Reading a nanobody interface on DNA topoisomerase

A cysteine flanked by two aspartates marks this site on the target, DNA topoisomerase. Its acidic loop adjoins a mixed surface of strands, short helical stretches and other loops. The structures and binding changes described here were all computed, and none was measured at the bench.

Target sequence, possibly a single domain: MSDYLDRIKKIMELKSRSKALVVMEESLKKGFKYVVRDCDSEYLSFFSLKPKKYMDLGSWGYVNENAQGALPSTVILKNTDITEISWRNKQPIIITEFLKYQKAGLEDELFRVEEQR

Starting nanobody: EVQLLESGGGLVQPGGSLRLSCAASGFELDGGHMSWVRQAPGKGPEWVSGIRGKKSTTYYAASVKGRFTISRDNSKNTLYLQMNSLRAEDTAVYYCARGFTPFLSGGFGPRGQGTLVTVSS

Predicted starting complex, target first:
């Protein structure tokens, strides 16, 4: 029973992660390039220019000299399953690189879970 | 999409009080950071106050600490700024924003027209 429930939870997490990756692909089409998570935030936030990490305030934001041409951060994603995007990150995550790594890993993980039954 | 609408500004005498409101849609206020930012005529934007996370940790610029109080009502998805002991230098257009940055474009979520606070001397 508990092994079965653990497997179902993992599959649900992988599906939730896959849905979030679709949102990230759509954000690329809108011109966003970076994704971050502010301290204690349930949301992922998206930036078109490299944001700065403001440690005293617990959030990421554009720097002064780069605000011109920056897209408003109107695309956000409520997601608590992608824990590797967190306030502990020293640098913002580049969406295209994240998608490459995660898609390959996600496919392998789903294959392994289904093979074990 | 994220939308924010500020209201509650007006004309007030020095020493007076005002309460600003920011109605949010498209996201839950307690899921991240929210800030108030102001812009006086002819000057750049200035971060005023912020509130973070579900514990509602609050932060203030030195220029307003002790006079302004940020709060939110999650049932109405609304952010507030209570401004007391107002001074002429508090005259500005006030904006609410998602996250924190000293700038109103780019790193902020969308903003409306703001709400004007005028403190007459």
């Amino acid at each position: 029973m508990s092994d079965y429930l653990d497997r179902i939870k993992k599959i649900m997490e992988l599906k939730s992660r896959s849905k979030a990756l679709v949102v990230m692909e759509e954000s690329l089409k809108k011109g966003f390039k970076y994704v971050v998570r502010d301290c204690d935030s349930e949301y992922l936030s998206f930036f078109s220019l490299k944001p700065k990490k403001y440690m005293d305030l617990g959030s990421w934001g554009y720097v002064n000299e780069n605000a011109q041409g920056a897209l408003p951060s109107t695309v956000i994603l409520k997601n608590t399953d992608i824990t590797e995007i967190s306030w502990r990150n020293k640098q913002p995550i580049i969406i295209t690189e994240f998608l490459k790594y995660q898609k390959a890993g996600l496919e392998d993980e789903l294959f392994r879970v289904e093979e074990q039954r | 999409e994220v939308q924010l609408l500020e209201s509650g500004g007006g004309l007030v005498q020095p020493g007076g009080s005002l309460r600003l409101s920011c109605a949010a849609s498209g996201f839950e206020l307690d899921g991240g950071h929210m800030s108030w930012v102001r812009q006086a005529p002819g000057k750049g934007p200035e971060w005023v106050s912020g509130i973070r996370g579900k514990k509602s940790t609050t932060y203030y610029a030195a220029s307003v600490k002790g006079r302004f109080t940020i709060s939110r009502d999650n049932s109405k998805n609304t952010l507030y700024l209570q401004m007391n002991s107002l001074r002429a230098e508090d005259t500005a257009v006030y904006y609410c924003a998602r996250g924190f940055t000293p700038f109103l474009s780019g790193g902020f979520g969308p903003r409306g027209q703001g709400t004007l606070v005028t403190v007459s001397s």

Numbering is sequential along each chain, with no antibody scheme. All substitutions were in the binder, and each variant was built on the best design so far, called the parent.

1. G31M+R52V+R98T+F103H. The G31 backbone had hydrogen-bonded to target S41 and E42, while R52 grazed the area around target C39. R98 had hydrogen-bonded to target S45 and S73 and leaned on I76, and F103 lay against target V63 and N64. The predicted change in binding was a decrease. No reliable pose emerged, so contacts could not identify the cause, and the starting design remained the parent.

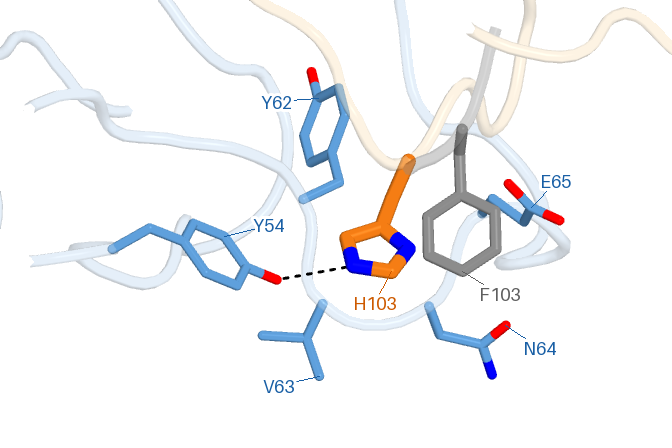
F103H near target Y62, V63 and N64, with the old side chain gray, the new one orange and target residues blue. Only one of the repeated predictions is pictured each time, with dashes for its possible hydrogen bonds; the discussion ignores those that don't recur across predictions.

2. G53A+P102I. G53 had only brushed target D40, and P102 had no consistent partner. With this pair, the binder was predicted to hold the target far more firmly. A53 sat against target D40 and S41, while I102 just reached target E65. The pose shifted, bringing binder Y59 onto target D56 and L57 but costing, among other contacts, the salt bridge from binder E28 to target K78. The added methyl may have filled a small gap, though removing proline could also have reshaped CDR3. Both substitutions were carried forward.

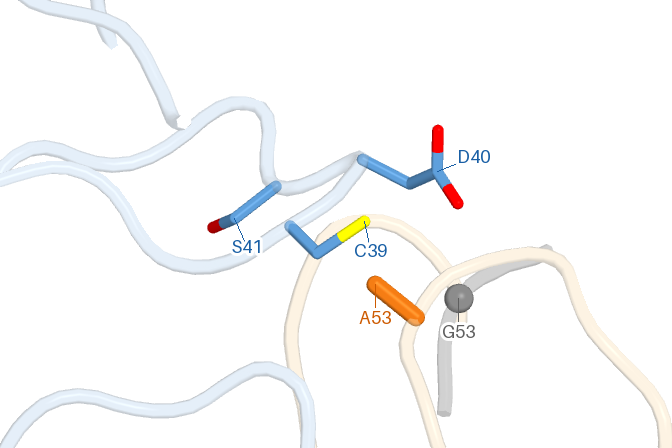
G53A beside target C39, D40 and S41.

3. E28D+G32I+F103R+G109D. E28 had a backbone hydrogen bond to target Y43 and sat near the like-charged E42. G32 had skimmed target S41 and Y43, F103 now rested on target L57, and G109 grazed target T74. In the prediction, this variant outperformed the parent. D28 restored the salt bridge to target K78, though still close to E42. I32 nestled against target Y43 and I76, R103 stayed on target L57, and D109 met target T74. Binder S105 also gained packing on target N64, and binder R111 a hydrogen bond to the target T74 backbone. Hydrophobic burial and charge pairing plausibly helped, but neither was isolated. This became the parent.

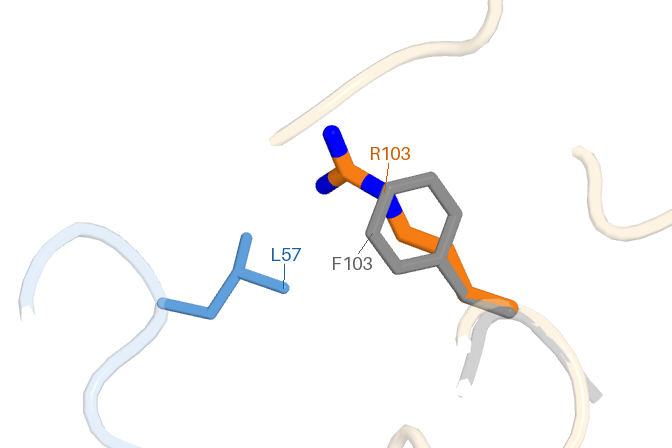
F103R beside target L57.

4. D28R+R52Q+R98Y+G106D. D28 had paired with target K78, R52 and R98 lay on target C39 and I76 respectively, and G106 skirted target Y62, L71, P72 and S73. The result was a far looser predicted binder than the parent, with no dependable pose. An arginine facing a lysine, or an aspartate beside nonpolar residues, could each have been costly.

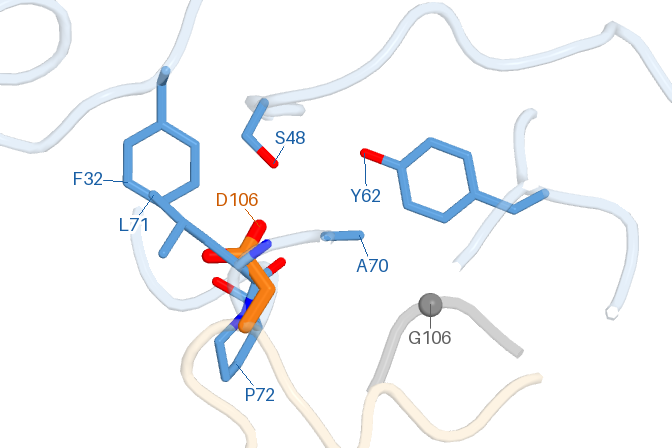
G106D laid onto the parent's pose, near target Y62, L71 and P72.

5. R52I+L104V. R52 had rested on target C39. L104 had fitted against target Y54, L57 and G61, with a main-chain hydrogen bond to Y62. In a word, the prediction was worse, and by a lot. The binder could not be placed with confidence. Both replacements are shorter and branch near the backbone, so lost reach at either position is a possible reason.

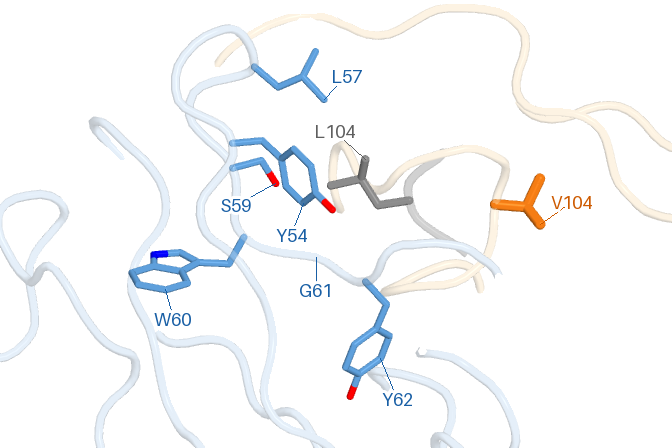
L104V laid onto the parent's pose, near target Y54, L57, G61 and Y62.

6. Y59M+F100Q+L104F+S105F. Y59 had hydrogen-bonded to the target D56 backbone and leaned on L57, and F100 lay on target S59. L104 occupied the patch around target Y54, and S105 hydrogen-bonded to target N64. Computed binding showed a large decrease. In a shifted pose, M59 kept target L57 without the hydrogen bond, Q100 had no stable partner, and F104 and F105 made only glancing contact around target Y62. The new rings apparently failed to replace the close fit of the smaller residues.

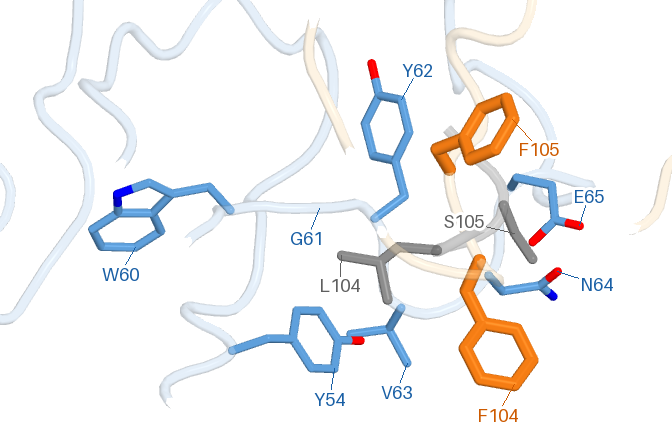
L104F+S105F near target Y54, Y62, N64 and E65.

7. I32F+A53T. I32 had contacted target Y43 and I76, and A53 sat against target D40. With these substitutions, the binder was expected to hold the target far less firmly. There was no trustworthy pose to inspect. Both positions had accepted something larger than glycine, but further growth may have overfilled one or both spaces.

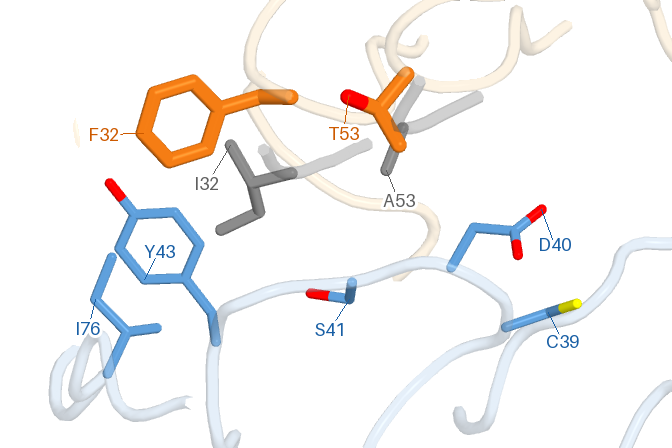
I32F+A53T near target D40, S41, Y43 and I76.

8. I32V+T57I. I32 had spanned target Y43 and I76, whereas T57 made no lasting contact. The modelled binder performed about like the parent, which was retained. V32 kept target Y43 but lost I76, and binder I57 still had no partner. Position 32 therefore seemed to tolerate a slightly smaller aliphatic residue, at least in this pairing.

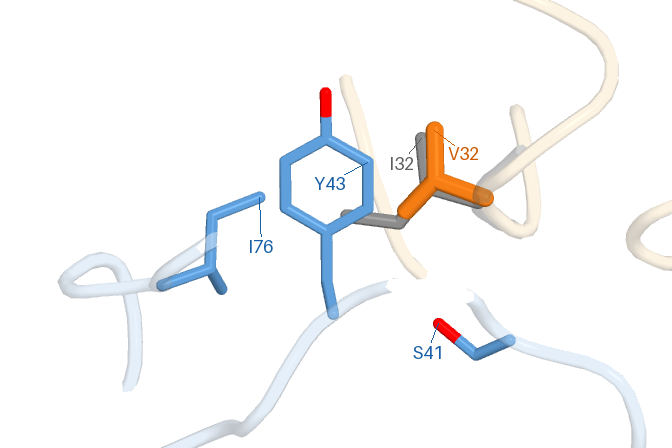
I32V beside target S41, Y43 and I76.

9. I32V+H33V+R103I+S105L. I32 had lain on target Y43 and I76, while H33 touched target D38 and hydrogen-bonded to the G58 backbone. R103 had contacted target L57, and S105 target N64. This gave a much looser predicted binder, in a shifted pose. V32 kept target Y43, V33 touched target D38 and S59 without a hydrogen bond, I103 moved to target N64, and L105 had no steady contact. Binder L104 also left target Y54 and L57. Since I32V had been tolerated, the other substitutions were likelier causes, perhaps through lost hydrogen bonds.

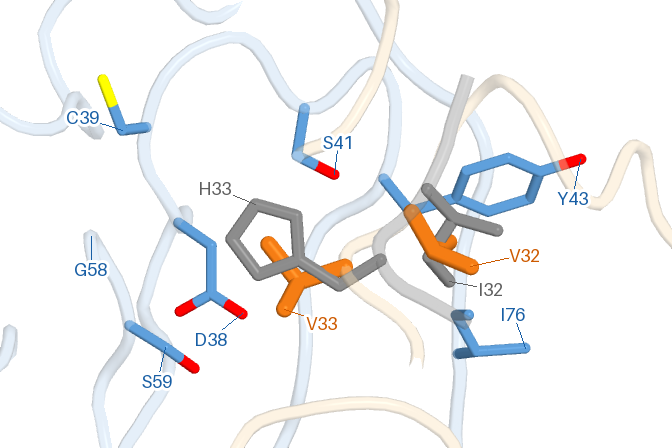
I32V+H33V near target D38, Y43, G58, S59 and I76.

10. L104Q+G106F. L104 had been seated against target Y54, L57 and G61, and G106 lightly touched target Y62 and the L71 to S73 stretch. My one-word summary of the prediction would be neutral. Q104 lay against target Y62 and N64, and F106 against those residues and A67. The ring's new packing may have offset the loss of the leucine's. The parent stayed unchanged.

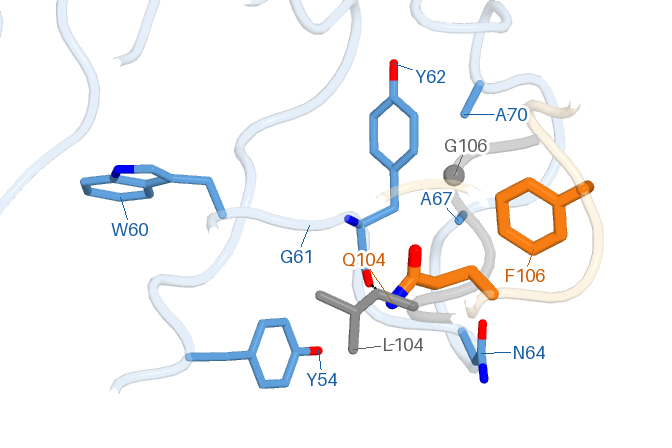
L104Q+G106F near target Y54, Y62, N64 and A67.

11. G31Q+Y59P. G31 had made backbone hydrogen bonds to target S41 and E42, and Y59 had engaged target D56 and L57. Predicted binding fell sharply, and no convincing pose was found. Glycine may allow a backbone shape that glutamine disfavors, while proline cannot supply tyrosine's hydrogen bond and may distort the chain.

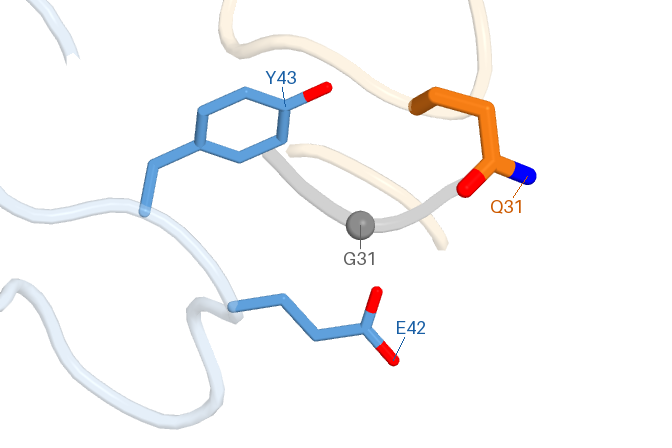
G31Q beside target E42 and Y43.

12. R52W+R103L. These arginines had rested on target C39 and L57, respectively. The modelled binder held the target far less firmly than the parent, and its placement was uncertain. Tryptophan may have been too bulky, or removing two positive charges may have been unfavorable near an acidic surface.

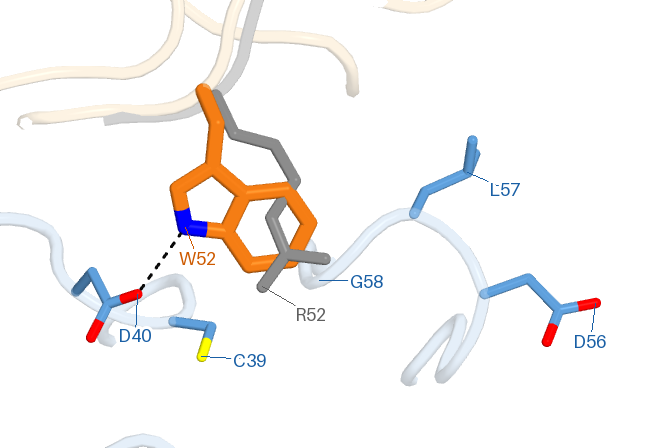
R52W near target C39, D40, D56 and L57.

13. F100N+S105Q. F100 had covered target S59, and S105 had hydrogen-bonded to target N64. This variant was computed to underperform the parent by a wide margin. N100 touched target F47 instead, and Q105 found no regular partner. Binder L104 slipped off target L57 and G61, and binder Y59 lost its hydrogen bond to target D56. The ring and the short serine may both have helped seat CDR3.

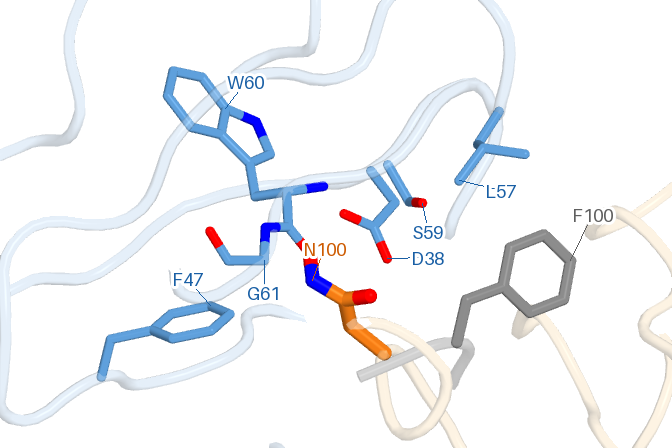
F100N near target F47, L57 and S59.

14. F27L+D28Y+R52L+D109N. F27 had grazed target Y43, D28 paired with target K78, R52 touched target C39, and D109 touched target T74. The outcome was a far looser predicted binder with no reliable pose. Losing the salt bridge or R52 could explain it, but the effects could not be separated.

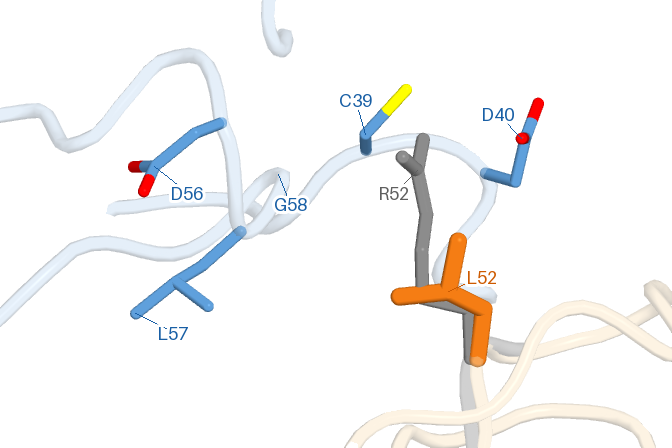
R52L laid onto the parent's pose, near target C39, D40, D56 and L57.

15. R98Y+S105T. R98 had leaned on target I76, and S105 had both touched and hydrogen-bonded to target N64. In a word, the predicted result was worse. Y98 kept target I76 and added packing and a hydrogen bond at T74. T105, however, traded target N64 for Y62, and binder L104 lost target L57. Those losses may have outweighed the tyrosine's extra contacts.

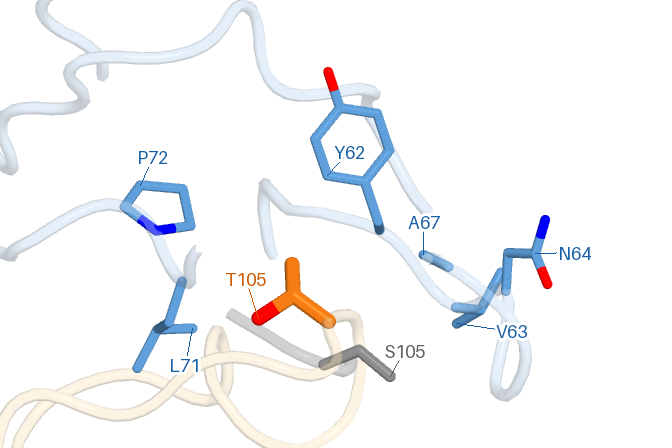
S105T near target Y62, V63 and N64.

16. G31Y+R52Y. G31 had bonded through its backbone to target S41 and E42, and R52 lay against target C39. The computed change in binding was a large decrease, with no credible pose. Two bulky rings may have crowded the target's acidic loop, although nonaromatic replacements at these positions had also fared poorly.

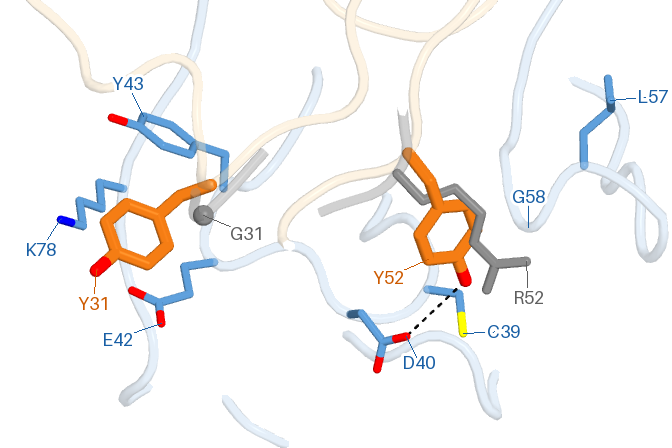
G31Y+R52Y near target C39, D40, E42 and Y43.

The best design overall was variant 3, carrying E28D+G32I+G53A+P102I+F103R+G109D. Its predicted binding was far better than that of the start, and its interface was modelled with moderate confidence.

Final sequence: EVQLLESGGGLVQPGGSLRLSCAASGFDLDGIHMSWVRQAPGKGPEWVSGIRAKKSTTYYAASVKGRFTISRDNSKNTLYLQMNSLRAEDTAVYYCARGFTIRLSGGFDPRGQGTLVTVSS

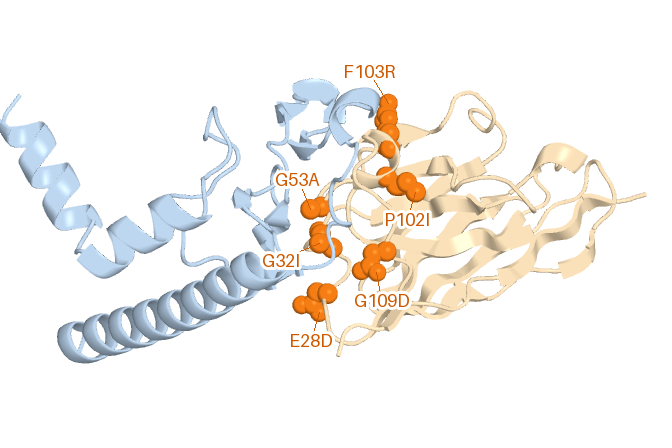
The final complex, with the target pale blue, the binder pale orange and side chains that differ from the start as orange spheres.

At the target's acidic loop, the predictions favor small residues supported by basic or polar ones. Binder G31 and A53 approached closely, H33 lay on target D38, R52 on target C39, and K54 formed a salt bridge with target E42. Every variant that replaced G31 or R52 lost its reliable pose, although neither was ever changed alone. Nearby, the favored choices are isoleucine or valine at binder position 32 against target Y43, and an acidic residue at 28 facing target K78. Binder R98, D109 and R111 covered target T74 and I76.

Across the rest of the site, the predictions favor aromatic residues at binder positions 59 and 100, against target L57 and S59, and a small serine at 105 for target N64. Leucine suited position 104, though glutamine did about as well when accompanied by F106. Because all substitutions came in groups, the cautions are inferences: avoid replacing binder G31 or R52, enlarging I32 and A53 together, or giving up the F100 ring and the hydrogen bonds of H33, Y59 and S105.